The starting design is an antibody Fv modelled against the protein component of ribonuclease P from Verrucomicrobiaceae.

Target sequence: MRLPAARRLRSSSEFARVRAEGTSVSGKFVIVNALRHPDGGLWRSGVITSRKVGGAVQRNLARRRLREIIRQSAIQDGVWVVTVARWRILEASYEELKQDWMRAARRARILQQEAAVPGTP

Starting design: VH: EVQLVESGGDLVKPGGSLKLSCAASGFTFSAGSMSWVRQTPDKRLEWVATIFYVYNVSYYPDSVKGRFTISRDNAKNTLYLQMSSLKSEDSAMYYCARKNGRYDGELHYWGQGTLVTVSA VL: DIVMTQSPSSLTVTAGEKVTMSCTSSQSLLDEYDPDYYITWYQQKPGQPPKVLIYWNTKRASGVPDRFTGSGSGTDFTLTISSVQAEDLAVYYCQNDDVGRLTFGGGTKLELK

Predicted structure:
Amino acid sequence: MRLPAARRLRSSSEFARVRAEGTSVSGKFVIVNALRHPDGGLWRSGVITSRKVGGAVQRNLARRRLREIIRQSAIQDGVWVVTVARWRILEASYEELKQDWMRAARRARILQQEAAVPGTP
Amino acid sequence: EVQLVESGGDLVKPGGSLKLSCAASGFTFSAGSMSWVRQTPDKRLEWVATIFYVYNVSYYPDSVKGRFTISRDNAKNTLYLQMSSLKSEDSAMYYCARKNGRYDGELHYWGQGTLVTVSA
Amino acid sequence: DIVMTQSPSSLTVTAGEKVTMSCTSSQSLLDEYDPDYYITWYQQKPGQPPKVLIYWNTKRASGVPDRFTGSGSGTDFTLTISSVQAEDLAVYYCQNDDVGRLTFGGGTKLELK
Repeated sequence: MRLPAARRLRSSSEFARVRAEGTSVSGKFVIVNALRHPDGGLWRSGVITSRKVGGAVQRNLARRRLREIIRQSAIQDGVWVVTVARWRILEASYEELKQDWMRAARRARILQQEAAVPGTP
Repeated sequence: EVQLVESGGDLVKPGGSLKLSCAASGFTFSAGSMSWVRQTPDKRLEWVATIFYVYNVSYYPDSVKGRFTISRDNAKNTLYLQMSSLKSEDSAMYYCARKNGRYDGELHYWGQGTLVTVSA
Repeated sequence: DIVMTQSPSSLTVTAGEKVTMSCTSSQSLLDEYDPDYYITWYQQKPGQPPKVLIYWNTKRASGVPDRFTGSGSGTDFTLTISSVQAEDLAVYYCQNDDVGRLTFGGGTKLELK
């Protein structure tokens, strides 16, 4: 399923604003940039692929996987998130990429609180 | 522990073909990438091929593109380099190498190499 | 298409001296979105494969002594050995990684008087 238009960042100025004003958290495969708006509103996201990811095929693969991870995530409203794909992203399995994104997103404090997980190993 | 063992190097005539193997142990092919790098007699290091496991994407420099093919057999945990239309400038020690899975992006693991000599 | 040029091609020094060698790329390696440089420095002794010293331009690989330091930005990158030891006699290579396309410098041979 695709994100609704209201959940997507669209313009280069929106991307630039998140990068300039937001918090940046680097993972192994991603960089998560997050900007919290004081006025609230729906969360919105965008994906950037660095040229270091590769050609069009590689960049499209990276974007597809990240968009799926983000679509399944529980991002807090009032947040704009820009996810940058890093050069090693094609080395990651889907699960490794998801875990890297989730760790970065938790450190950026943009995920909704989860209920405690009973019996966590 | 990660170990890489190359084999299949030989003396071949120009225009010939050769298939190199790299037997890997201490990890399974599930993610990451592996590369072939050669060292010519003048001690220069020259990248030859890279394969990414997840999407089976492969890259080559122009010097070998169309003549060399990198591939893998996940069941045998083995990397291959199929070489054809060999030239004298392809004579080198051929290494397989793998990036460190815990650290970011350096070719940490190298085999001891297999020698390829292209001579009439 | 990136070319890595190392200089000098060889150095002869006395034990304990500071050594600096450079690696220059044909294009800037700066990226608008990912600020890290994926430059690796290798040490190679005769009869052995290359060994990683420095990765990501400035990070020491596990077990590499503090005397090895990587630095630089843009097109110009440097490996420094603050006090050369006899065991540091080797050829040193820089390498750029452009999404699995690897480009090596021509090497710098370090010799001890």

Binder residues carry the prefix H: for the heavy chain or L: for the light chain, and target residues have no prefix. Numbering is sequential along each chain rather than by an antibody scheme. Every structure and every verdict on binding here comes from computation, not from experiment.

The Fv sits over the target's helical stretch from W87 to E91. The heavy chain surrounds E91 with H:G32, H:S33, H:F52 and H:K99, while H:Y55 rests on L61 and L90 and hydrogen-bonds to R65. The light chain meets a largely basic surface, where L:D34 and L:D36 form salt bridges with R86 and L:Y33 lies against R19, I48 and V84. This design is the initial running best.

## Design 1: H:32

The first mutation is G to L at position H:32, in CDR-H1, where the glycine makes a backbone-to-backbone hydrogen bond with E91. The design comes out far behind in the prediction, and no reliable pose emerges. A backbone bond requires a close approach, which probably leaves no room for a leucine side chain.

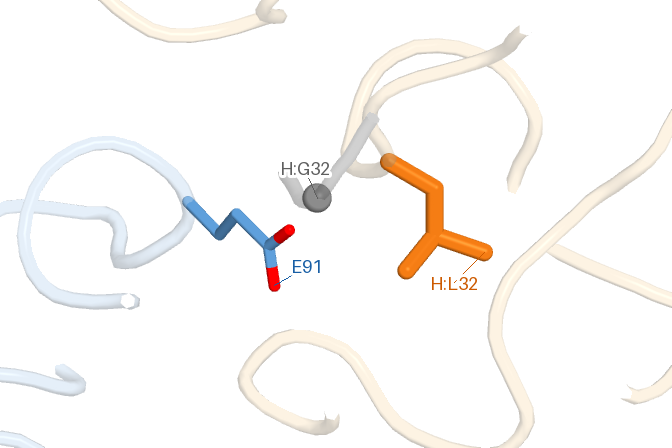
G to L at H:32, laid onto the earlier pose near E91, with the old side chain in gray, the new one in orange and target residues in blue. Dashes in these pictures mark polar contacts in a single prediction; a bond that most other predictions lack is treated as absent in the text.

## Design 2: L:33

In CDR-L1, the tyrosine lies against R19 and the strand residues I48 and V84. With Y to F at position L:33, the design is level with the running best in silico and is not kept. Phenylalanine touches the same residues, so the hydroxyl appears dispensable.

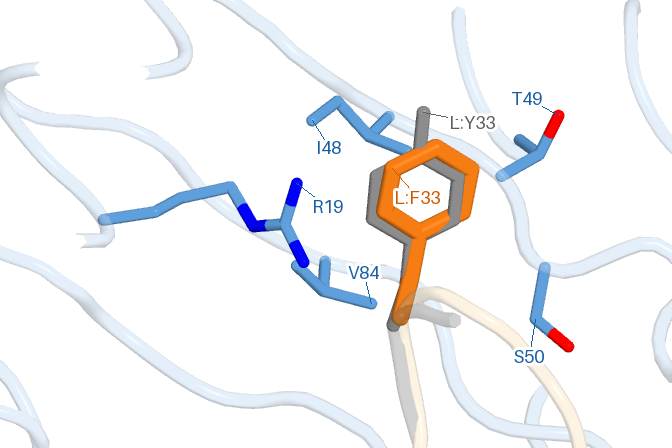
Y to F at L:33, with target residues R19, I48, T49, S50 and V84.

## Design 3: H:33

The mutation S to R at position H:33 replaces a CDR-H1 serine that nestles against E91 and hydrogen-bonds to it. This design badly underperforms in silico, and its placement on the target becomes uncertain. Arginine complements glutamate in charge, but it is likely too long for a space that serine already spans.

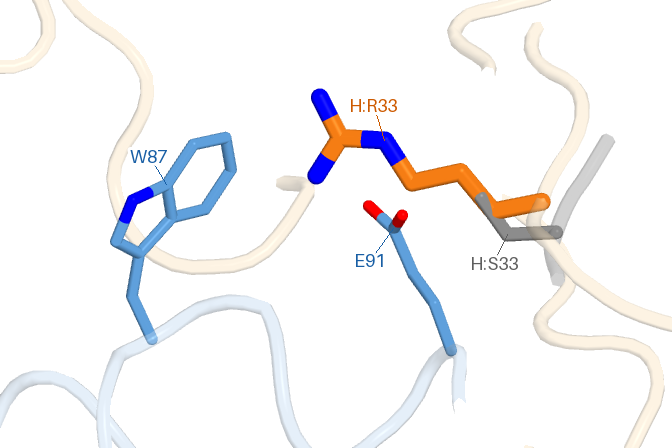
S to R at H:33, with target residues W87 and E91.

## Design 4: H:32

Next comes G to K at position H:32, again replacing the glycine whose backbone bonds to E91. The prediction puts it far behind, without a dependable binding mode. A positive charge near E91 does not rescue the position, which suggests that the difficulty lies in having a sizeable side chain here.

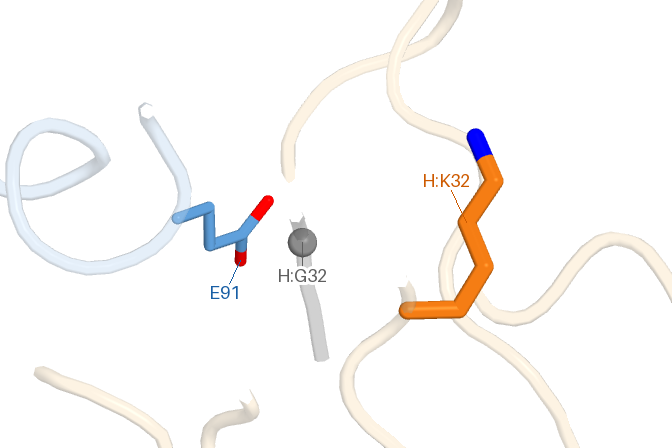
G to K at H:32, with target residue E91.

## Design 5: L:29

The mutation L to A at position L:29 shortens a CDR-L1 leucine that only grazes K52. The computed result is a tie, and the running best stands. Alanine has no lasting contact with the target. Elsewhere, H:R102 gains a backbone hydrogen bond to K28 while H:Y103 loses its bond to R88. The leucine seems to contribute little to the interface.

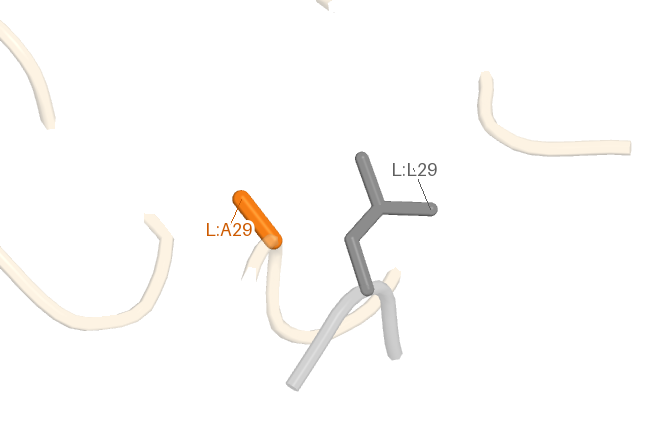
L to A at L:29, with no target residue near enough to draw.

## Design 6: H:59

The CDR-H2 tyrosine leans on Q58, in a target helix. After Y to P at position H:59, the design trails by a wide margin in the prediction and has no trustworthy pose. Proline removes the aromatic surface, lacks a backbone NH and restricts the chain's geometry. Either lost packing or a distorted CDR-H2 could be responsible.

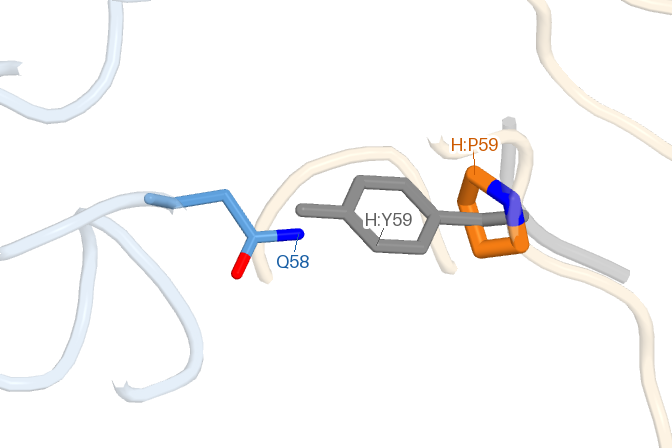
Y to P at H:59, with target residue Q58.

## Design 7: H:32

With G to M at position H:32, a flexible, unbranched side chain replaces the glycine bonded to the E91 backbone. The design underperforms severely in silico, and the complex cannot be placed with confidence. Leucine, lysine and methionine differ in shape and charge yet fare alike. The simplest inference is that the site needs glycine's small size or its backbone freedom.

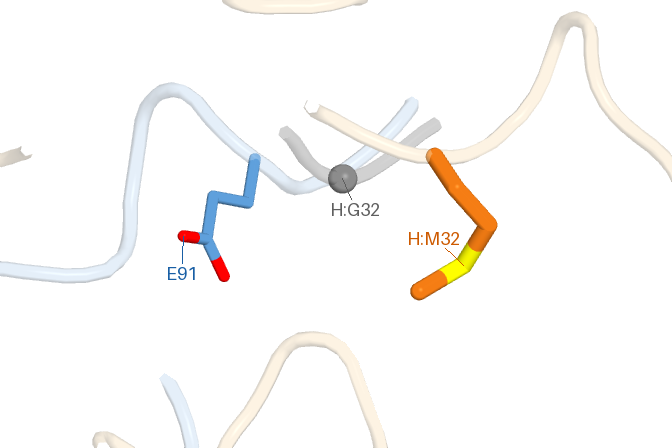
G to M at H:32, laid onto the earlier pose near E91.

## Design 8: H:31

The mutation A to D at position H:31 changes a CDR-H1 alanine that brushes E91, S93 and E96. It comes out far behind in the prediction, leaving no credible pose to inspect. Aspartate would bring a carboxylate close to the target's glutamates, so charge repulsion is a plausible cause. Even a residue with little contact can be constrained by its surroundings.

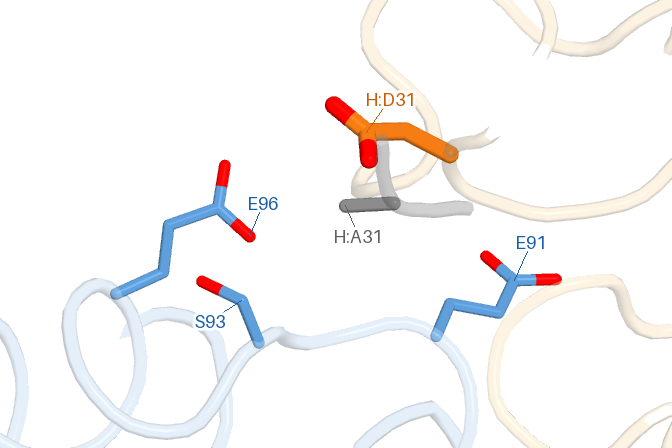
A to D at H:31, with target residues E91, S93 and E96.

## Design 9: H:101

In CDR-H3, the glycine makes only glancing contact with the loop residue K28. With G to R at position H:101, the design outperforms in silico and becomes the running best.

The arginine forms a salt bridge with E96, a hydrogen bond to the backbone of E91 and a backbone hydrogen bond to K28. Elsewhere, L:D34 gains packing against R86 and L:V99 against W87, while H:Y103 loses its backbone bond to R88. The gain probably comes from placing a positive charge at the acidic patch. Unlike H:32 and H:33, this position appears to give a long side chain room to extend.

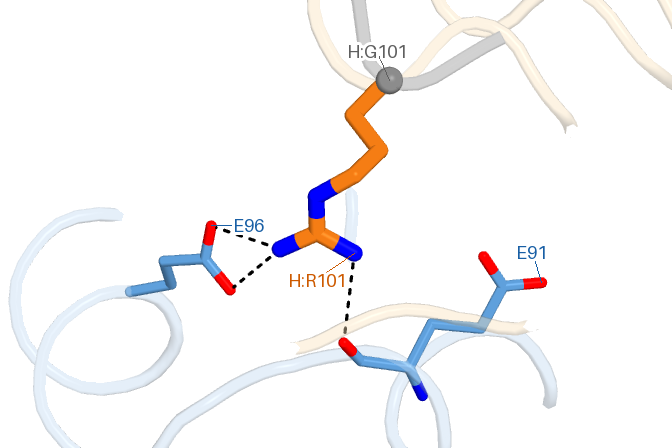
G to R at H:101, with target residues E91 and E96.

## Design 10: H:52

Building on H:R101, the mutation F to D at position H:52 replaces a CDR-H2 ring that rests on L90 and E91. The prediction leaves this design far behind, with no well-defined pose. Aspartate offers little nonpolar surface to L90 and brings a like charge toward E91. Both effects may matter, and this mutation cannot separate them.

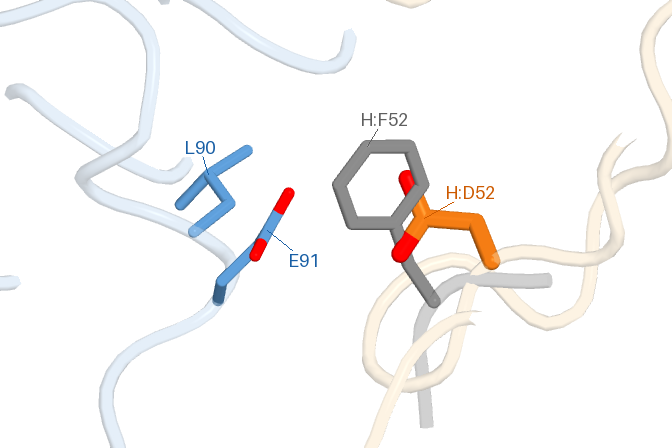
F to D at H:52, with target residues L90 and E91.

## Design 11: L:99

The CDR-L3 valine sits against K52 and W87. Trimming it, by V to A at position L:99, gives a design that comes out ahead in the prediction. It is carried forward with H:R101 as the running best.

Alanine only skims K52, V53 and G54, so added contact does not explain the gain. Perhaps the branched valine slightly crowds this spot, and a smaller residue lets the surrounding loops settle.

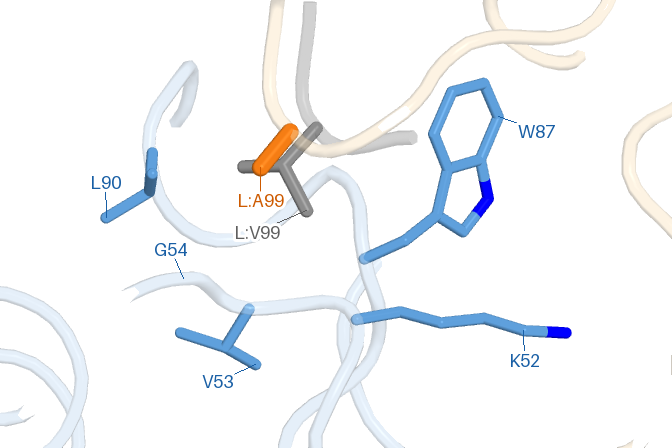
V to A at L:99, with target residues K52, V53, G54, W87 and L90.

## Design 12: L:33

The mutation Y to S at position L:33 removes the ring lying against R19, I48 and V84. In silico, the design underperforms by a large margin. Serine retains contact with V84 alone, and a new contact between L:A99 and V53 does not compensate. Since phenylalanine is tolerated, the position seems to need the ring's broad surface, for which a hydroxyl is no substitute.

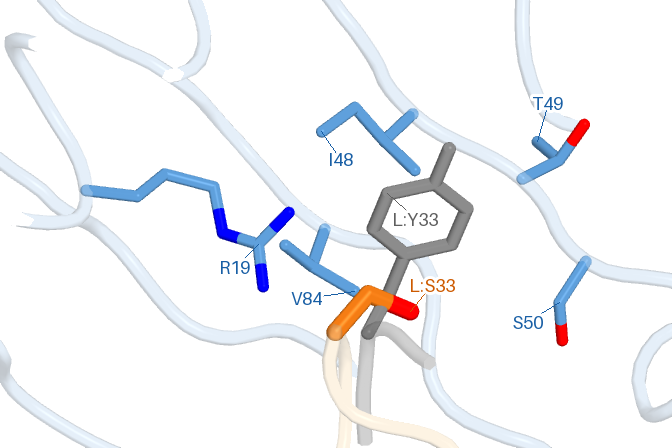
Y to S at L:33, with target residues R19, I48, T49, S50 and V84.

## Design 13: H:29

Here the mutation is F to L at position H:29, a CDR-H1 residue with no persistent target contact. The design comes out neither ahead nor behind in the prediction and is set aside. Leucine also stays clear of the target. This position commonly points into the antibody domain, where another hydrophobic residue may serve equally well.

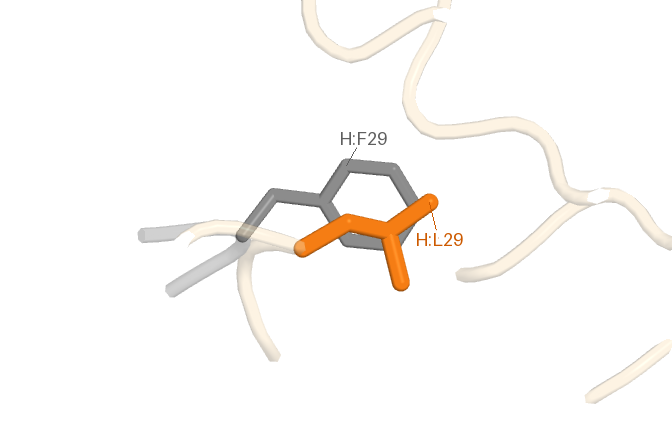
F to L at H:29, with no target residue near enough to draw.

## Design 14: H:53

The mutation Y to F at position H:53 removes the hydroxyl from a CDR-H2 tyrosine that has no stable contact with the target. This design outperforms in silico, so H:F53 joins H:R101 and L:A99 in the running best.

Phenylalanine makes no steady contact either. On the other chain, L:Y33 gains packing against S50 and loses it against V84. These contacts do not explain the improvement, though an indirect effect on the loop carrying H:F52 and H:Y55 is possible.

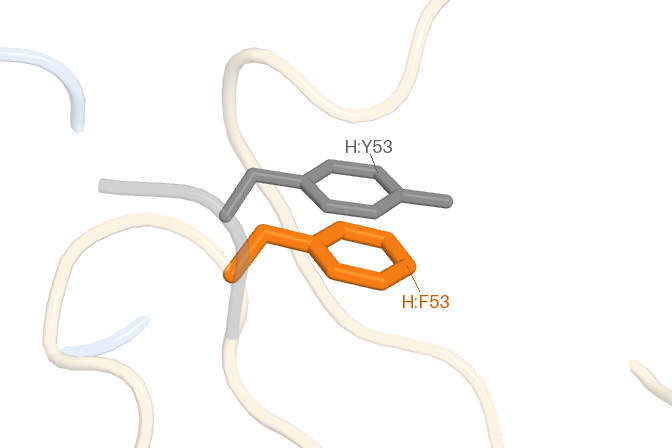
Y to F at H:53, with no target residue near enough to draw.

## Design 15: L:36

In CDR-L1, the aspartate forms a salt bridge with the loop residue R86. With D to Y at position L:36, the design comes out a long way behind in the prediction.

Tyrosine hydrogen-bonds to S26 and lies against S26, I31 and R86, but cannot supply the charge pair. Other contacts also disappear: H:F52 with W87, L:W56 with R88, and the salt bridge from L:D98 to K52. The lost charge and added bulk probably unsettle the wider interface by more than the new contacts repay.

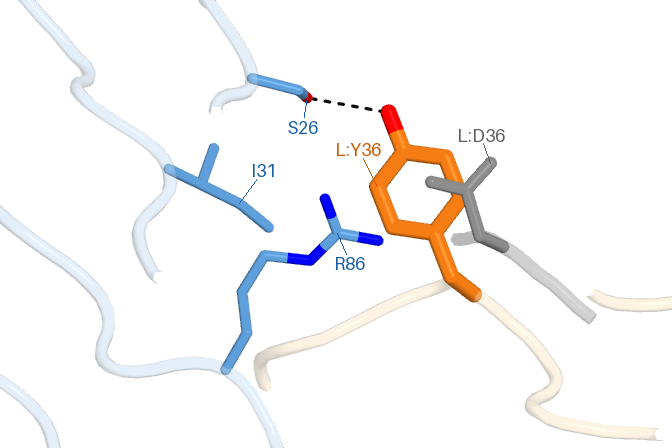
D to Y at L:36, with target residues S26, I31 and R86.

## Design 16: L:99

In the current running best, the CDR-L3 alanine rests against K52 and W87. The mutation A to W at position L:99 underperforms in silico, and alanine stays.

Tryptophan hydrogen-bonds to the K52 backbone and contacts K52, V53, R86 and W87. Around it, the interface rearranges. H:V57 picks up Q58, L:Y33 trades S50 for V84, L:D34 shifts its packing from R86 to I31, and H:F52 loses W87. Alanine is predicted to beat both valine and tryptophan, which suggests that bulk here disturbs the fit of other residues.

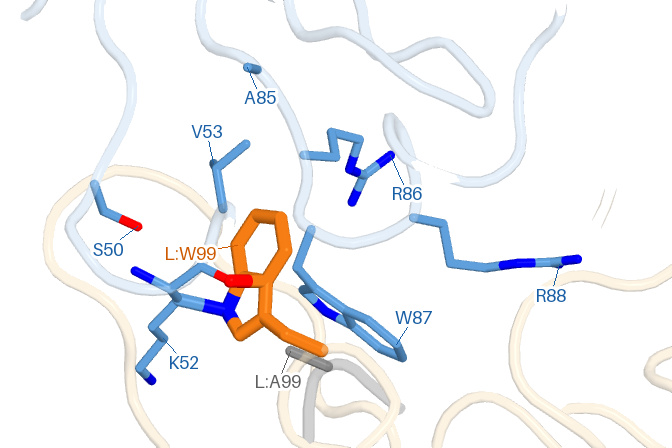
A to W at L:99, with target residues including K52, V53, R86 and W87.

## Design 17: L:97

The mutation D to N at position L:97 neutralizes a CDR-L3 aspartate that lies against W87. The prediction shows essentially no change, and the running best is retained. Asparagine keeps the W87 contact, and H:V57 gains one with Q58. Shape seems to matter more than charge at this position.

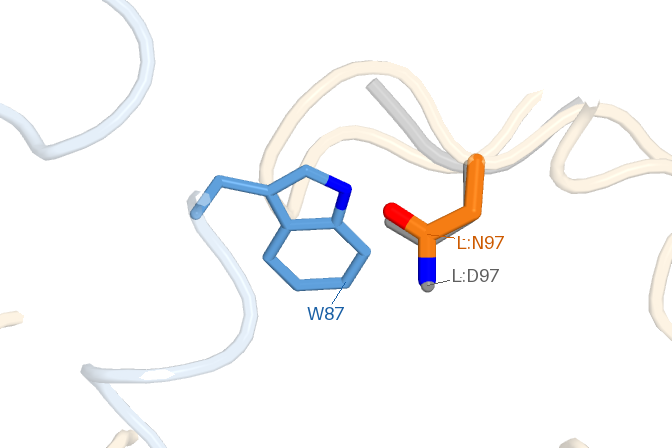
D to N at L:97, with target residue W87.

## The resulting design

The best design overall is design 14, which combines G to R at position H:101, V to A at position L:99 and Y to F at position H:53. It comes out far ahead of the start in the prediction, with a confidently modelled interface.

Final design: VH: EVQLVESGGDLVKPGGSLKLSCAASGFTFSAGSMSWVRQTPDKRLEWVATIFFVYNVSYYPDSVKGRFTISRDNAKNTLYLQMSSLKSEDSAMYYCARKNRRYDGELHYWGQGTLVTVSA VL: DIVMTQSPSSLTVTAGEKVTMSCTSSQSLLDEYDPDYYITWYQQKPGQPPKVLIYWNTKRASGVPDRFTGSGSGTDFTLTISSVQAEDLAVYYCQNDDAGRLTFGGGTKLELK

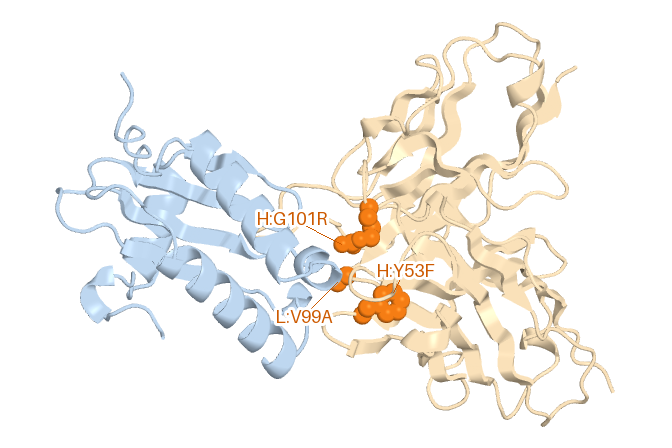
The whole final complex, with the target in pale blue, the binder in pale orange and side chains that differ from the start as orange spheres.

## What this target wants

At the acidic patch of E91 and E96, the predictions favor small residues up close and positive charges reaching in from CDR-H3. That means glycine at H:32 and serine at H:33, with H:K99 pairing with E91 and H:R101 with E91 and E96 in the final model. They disfavor large side chains at H:32 or H:33 and aspartate at H:31 or H:52.

On the basic surface, the favored model pairs L:D34 and L:D36 with R86, L:D98 with K52, and H:E106 with R88. Of these, only L:D36 is tested, and its replacement by tyrosine is costly in silico.

The predictions also favor aromatic packing, with H:F52 against W87, L90 and E91, and tyrosine or phenylalanine at L:33 against R19 and I48. They prefer alanine at L:99 and, for unclear reasons, phenylalanine at H:53. Proline at H:59, serine at L:33 and bulk at L:99 are all changes to avoid on this computed evidence.